# Reshaping a minibinder against the small subunit of exodeoxyribonuclease 7

The starting design is an 81-residue minibinder that lays its second helix along the small subunit of exodeoxyribonuclease 7 from Eubacteriales. Every structure and every effect on binding described here is computed, not measured.

Target: MSDKIEMTYEQAVSELEEIISKLESGEASLDDSIALYSRGMELSKFCKEKLDAIEKKISILSQDGANESAFGESV

Starting design: EEEAEELLEEAEEEEEEAEEIIRALARAKRKIRRLARKARGSSRRTRRLLRRAARLVDRRYRIERLVLRLIRIFLRIIARQ

Co-folded model of the target and the binder:
Amino acid sequence: MSDKIEMTYEQAVSELEEIISKLESGEASLDDSIALYSRGMELSKFCKEKLDAIEKKISILSQDGANESAFGESV
Amino acid sequence: EEEAEELLEEAEEEEEEAEEIIRALARAKRKIRRLARKARGSSRRTRRLLRRAARLVDRRYRIERLVLRLIRIFLRIIARQ
């Protein structure tokens, strides 16, 4: 099953890095810079959501083995 | 097209938030390191969970650093207009 429509975490990080490099080059127009910024923020939200899902799984496993979460809510 | 002032304010708020999160993640990493040292006599499962948590904090830290770079370059571009 190689039907992957969804973006992976690593693909999102790579695209975010590319957007930042493009903006840093100074070659994008203002309109393109605004669009790239908006896309970059969307990618960052996607990455954070992926990490949050993994974080919750680790917290559950930590409670299963101890009373204290290794990755606490106080971050 | 859109109100540039509103976008600038939003970006500045996001910059401050990203900076706060980065500091919190640095504190979290130090706490995980201390717990890992205290866990040397603990089960392999506990040590493995701490390593996974450390890697997650590192990945989140990387993302927040990228976000901060993104916002800062965007603010610089806007300031030049």

The binder's Leu66, Leu70, Ile73, Phe74 and Ile77 cover a largely nonpolar target surface that includes Ile20, Leu23 and Tyr37. Further along, its Leu56, Arg59 and Arg60 surround target Leu51. Binder Arg60, Arg62, Glu64 and Arg69 form salt bridges with target Asp52, Glu17, Lys48 and Glu24, respectively. Each mutant is made from, and compared with, the best design so far, the incumbent.

## The nonpolar face of helix 2 and its edges

R59K+L70F ranks worse than the starting design. The binder's Leu70 sits against target Ile20, Tyr37, Gly40 and Met41, and phenylalanine also reaches Leu16, Ile19 and Leu23. However, the binder shifts, its Arg62 loses the salt bridge, and Lys59 only grazes target Tyr9 and Leu51. The larger ring may gain contacts at its neighbours' expense.

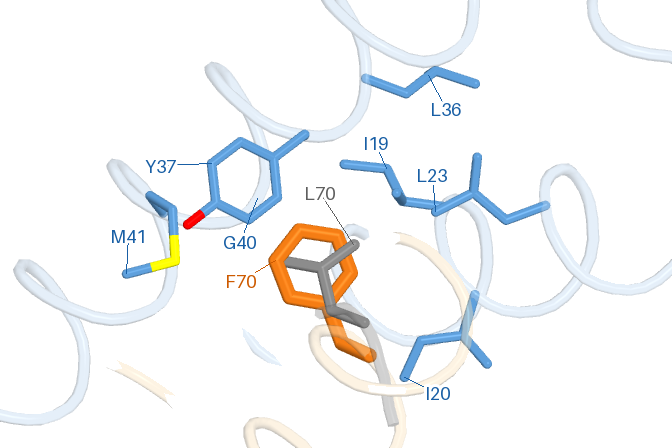
L70F near target Ile20, Tyr37 and Met41, with the old side chain gray, the new one orange and target residues blue. Each close-up shows one of several predicted models, with close polar atoms joined by dashes; the discussion ignores those that don't recur across predictions.

With V67Y+I77W, predicted affinity is far lower. Tyr67 keeps valine's contact with target Met41 and adds Lys48, but Trp77 trades target Leu23 and Ser33 for Leu30. The binder's Leu7 and Phe74 both leave target Ile34, suggesting that the added bulk disrupts the fit.

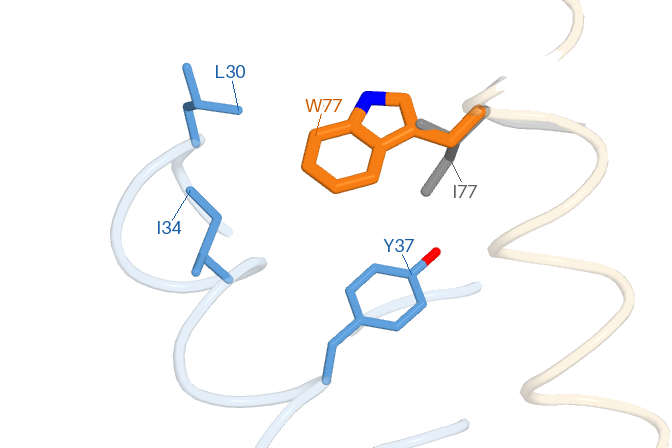
I77W near target Leu30, Ile34 and Tyr37, with the old binder superimposed on the new pose.

I63V+L70K+F74Y ranks far lower and yields no reliable model of the complex. It shortens the side chain lying against target Tyr9, Cys47 and Lys48, puts a charge in Leu70's nonpolar site, and adds a hydroxyl to the ring facing target Ile34 and Tyr37.

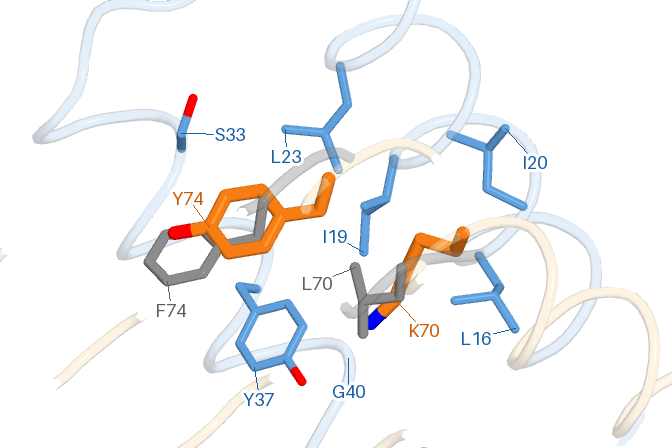
L70K+F74Y among target Ile20, Leu23 and Tyr37.

L7D+R59A+E64T ranks about level with the incumbent, which stays. Asp7 gives up leucine's contact with target Ile34, Ala59 keeps Leu51 but loses Tyr9, and Thr64 cannot replace the salt bridge to Lys48. These contacts appear dispensable in this setting.

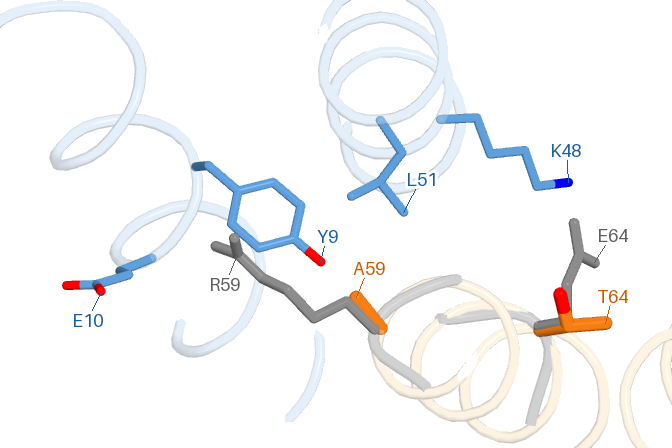
R59A+E64T near target Tyr9, Lys48 and Leu51.

For L70K+F74I, the ranking is far worse, and the binder cannot be placed with confidence. Lysine again replaces the leucine between target Ile20 and Met41, while isoleucine removes the aromatic ring beside target Tyr37.

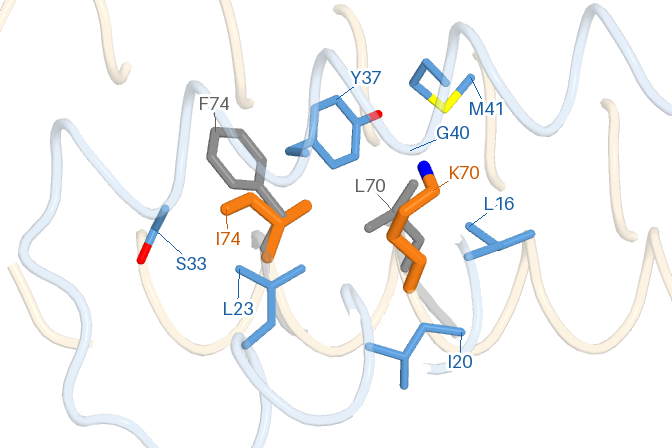
L70K+F74I with target Ile20, Tyr37 and Met41.

L7H+A11N+L70K also ranks far lower, with no dependable binding mode. The helix 1 substitutions add polarity opposite target Ile34 and Tyr37, while Phe74 is untouched. L70K is never tested alone, but its recurrence in the unplaced mutants suggests that burying a charge here is costly.

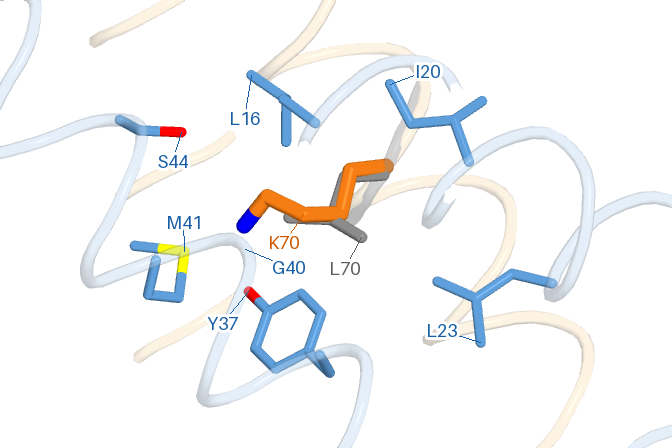
L70K amid target Ile20, Leu23, Tyr37 and Met41.

## Position 60 and the ends of the interface

Predicted affinity is much lower for R60A+F74V+Q81R. Ala60 loses arginine's bridge to target Asp52 and only brushes Leu51. Val74 keeps target Tyr37 but not Ile34, and Arg81 leaves Leu30. The binder moves, with contacts thinned at several separate sites.

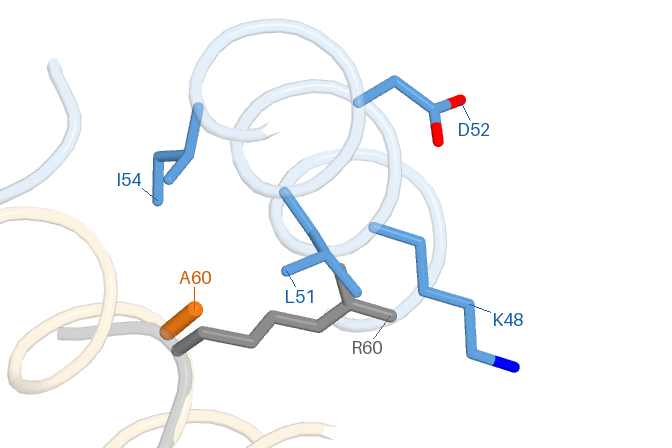
R60A beside target Lys48, Leu51 and Asp52.

E1F+R60N ranks better and becomes the incumbent. Asn60 also gives up the Asp52 bridge, but it rests against target Lys48 and Ile54 and hydrogen-bonds to the backbone of Glu49. The binder resettles, bringing its Ala24 and Leu25 onto target Leu51 and its Lys31 onto target Ile58. Position 1 makes no lasting contact before or after, so position 60 is the likelier cause, though it is not isolated.

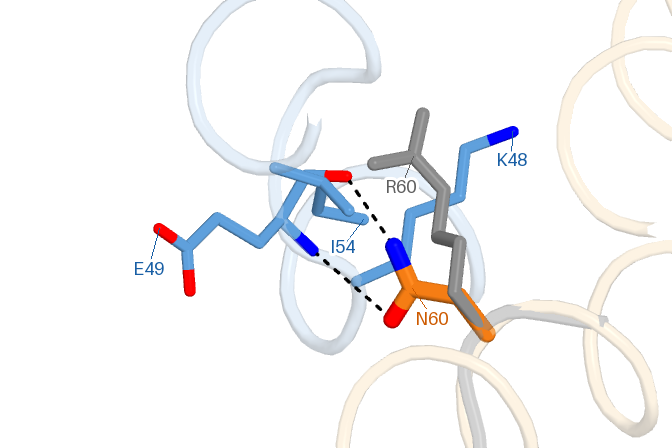
R60N with target Lys48, Glu49 and Ile54, the old binder overlaid on the new pose.

L49I+R59K+I73T ranks lower than this new incumbent. Ile49 still meets target Leu61, and Lys59 moves from target Tyr9 to Leu51. Thr73 keeps target Leu23 and Glu24 but offers less nonpolar surface than isoleucine. That, or the loss of the new helix 1 contacts as the binder shifts, may explain the drop.

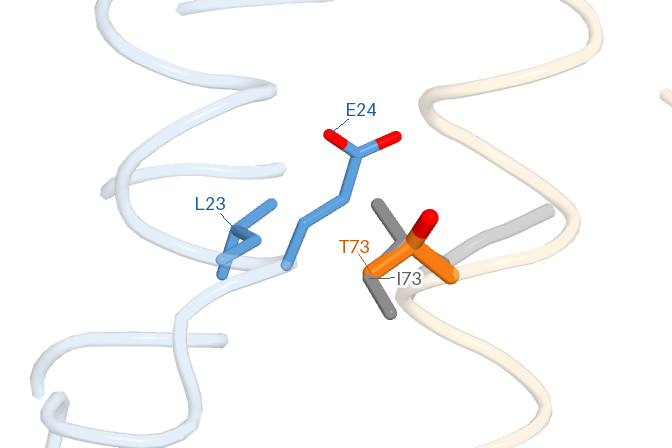
I73T against target Leu23 and Glu24.

R69Y+F74D ranks far worse, and its placement is uncertain. Tyrosine cannot reproduce Arg69's salt bridge with target Glu24. Aspartate puts a charge where Phe74 covers target Ser33, Ile34 and Tyr37, probably a poor match for that surface.

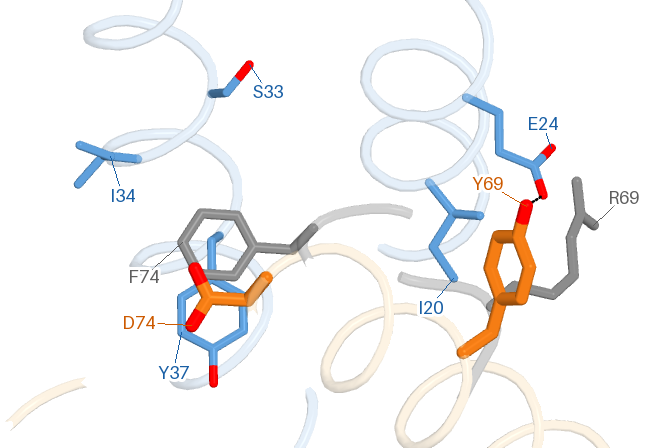
R69Y+F74D near target Ile20, Glu24, Ile34 and Tyr37.

L7Y+S42A+R69L lowers predicted affinity sharply. Tyr7 retains target Ile34, and loop position 42 has no stable contact either way. Leu69 keeps target Ile20 but loses the Glu24 bridge, while helix 1 sheds contacts with target Leu51, Ile58 and Ser62. Both replacements of Arg69 remove its charge, hinting that the bridge matters.

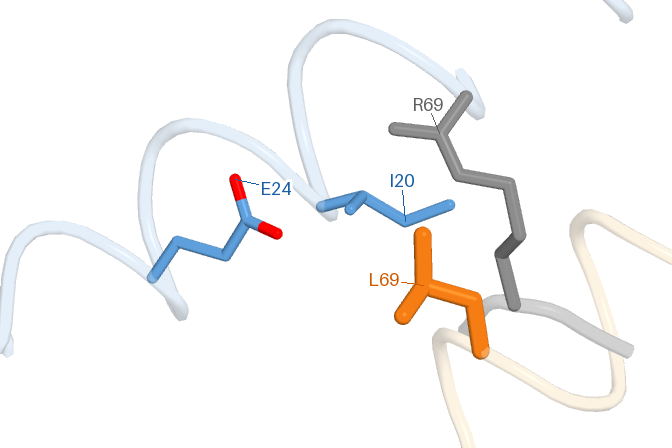
R69L beside target Ile20 and Glu24.

## Helix 1, the loop and the middle of helix 2

L25F+L35F+N60D ranks much lower. Phe25 loses leucine's contact with target Leu51, while Phe35 stays on target Ser62. Asp60 drops the backbone hydrogen bond and lies close to target Glu55, where repulsion between like charges may contribute to the binder's shift.

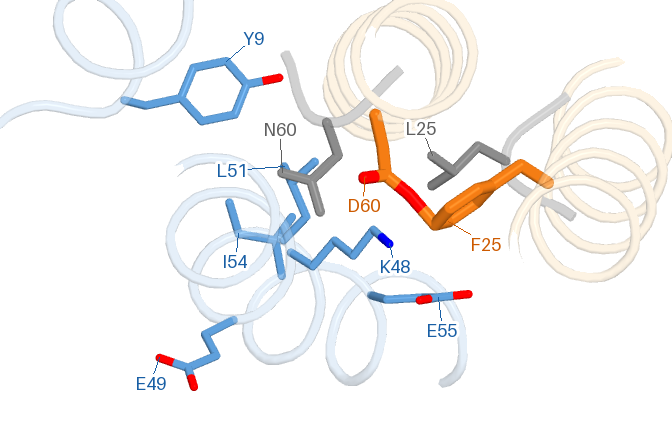
N60D+L25F near target Glu49, Leu51 and Glu55.

R59K+N60R+I63L leaves the ranking about unchanged and is not carried forward. Arg60 exchanges asparagine's contacts for salt bridges with target Asp52 and Glu55 and a hydrogen bond to the Leu51 backbone. Lys59 and Leu63 both lose target Tyr9, touching Leu51 and Cys47 plus Lys48, respectively, and helix 1 leaves Leu51 and Ile58. The gains and losses may cancel.

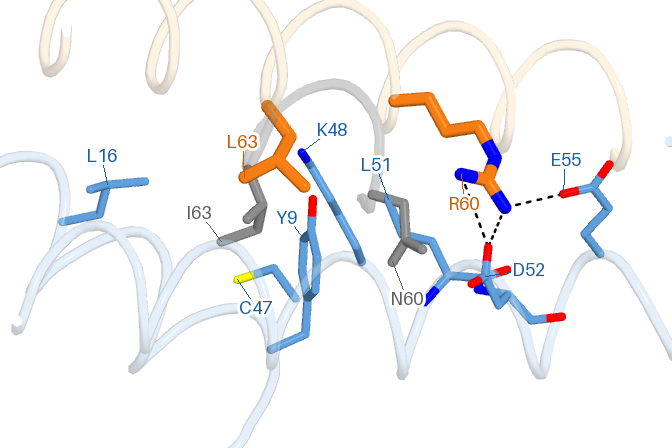
I63L+N60R with target Cys47, Lys48, Asp52 and Glu55.

K31Y+S43Y ranks far below the incumbent. The binder loses Lys31's contact with target Ile58 and Ser43's hydrogen bond to target Glu68. Neither tyrosine finds a steady partner, and the binder moves, so the rings appear to offer nothing in return.

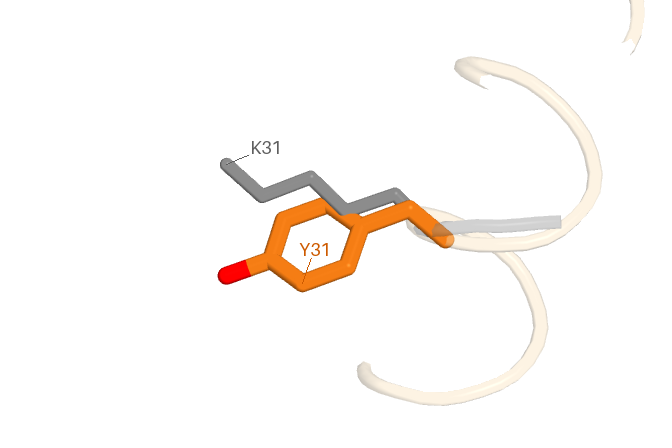
K31Y, with the old binder superimposed on the new pose and no target residue near enough to draw.

With L7R+V57R+L66I, predicted affinity is much lower. Arg7 keeps target Ile34 and gains a salt bridge to Asp31, while Arg57 loses valine's faint contact with target Ile54 and Ile58. Leu66 spans target Val13, Leu16, Glu17 and Ile20, but in the shifted complex Ile66 touches only Leu16. Branching close to the backbone may suit this site poorly.

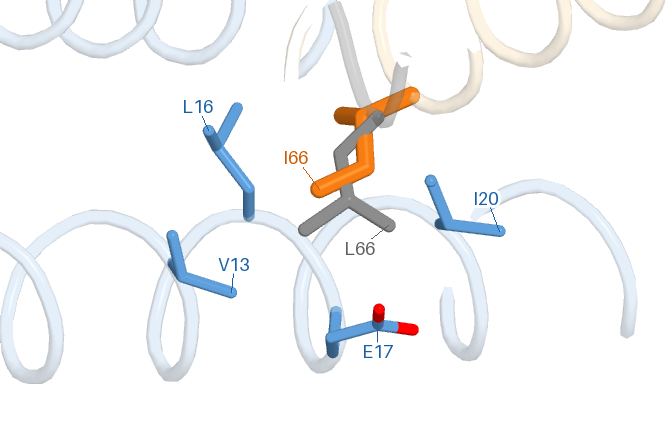
L66I among target Val13, Leu16, Glu17 and Ile20.

L7M+R52L+N60Y ranks higher and replaces the incumbent. Met7 keeps target Ile34 and adds Tyr37. Leu52 lies against target Ile58, where arginine made no stable contact. Tyr60 leaves asparagine's partners to rest on target Leu51 and hydrogen-bond to both the side chain and backbone of Asp52. The binder shifts, and its Ala24, Leu25 and Lys31 disengage, while its Arg45 bonds to the backbone of target Leu61. Each substitution plausibly helps, but none can be credited alone.

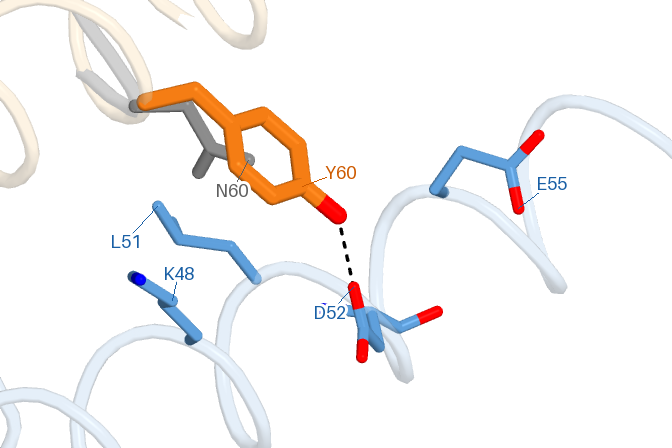
N60Y with target Lys48, Leu51, Asp52 and Glu55, the old binder overlaid on the new pose.

## The final interface

The best design overall carries E1F+L7M+R52L+R60Y relative to the start. It ranks better than the starting design, and its interface is modelled with confidence.

Final design: FEEAEEMLEEAEEEEEEAEEIIRALARAKRKIRRLARKARGSSRRTRRLLRLAARLVDRYYRIERLVLRLIRIFLRIIARQ

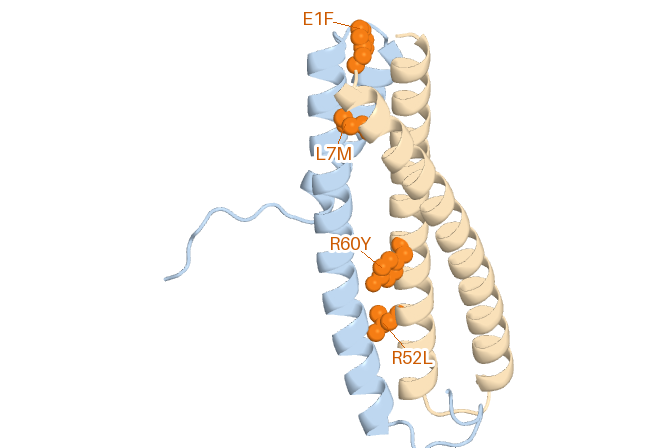
The final complex, with the target pale blue, the binder pale orange and the side chains that differ from the start as orange spheres.

## What this target wants from a binder

Because substitutions come in groups, these lessons are inferences. The predictions favor a closely fitted nonpolar face on helix 2: Leu66, Leu70, Ile73, Phe74 and Ile77 against the target surface formed by Leu16, Ile20, Leu23, Ile34, Tyr37 and Met41. They also favor keeping binder Arg69 beside target Glu24, whereas the bridge from binder Glu64 seems optional.

The room for change lies around that core. At binder position 60, the predictions favor a side chain that combines packing with hydrogen bonding, such as tyrosine at target Leu51 and Asp52. The best design also has nonpolar side chains at position 52, facing target Ile58, and position 7, facing target Ile34 and Tyr37.

The predictions argue against charges at binder positions 70 and 74, large rings at 70 and 77, smaller or beta-branched replacements at 66, 73 and 74, and an acid at 60 near the target's own acidic residues.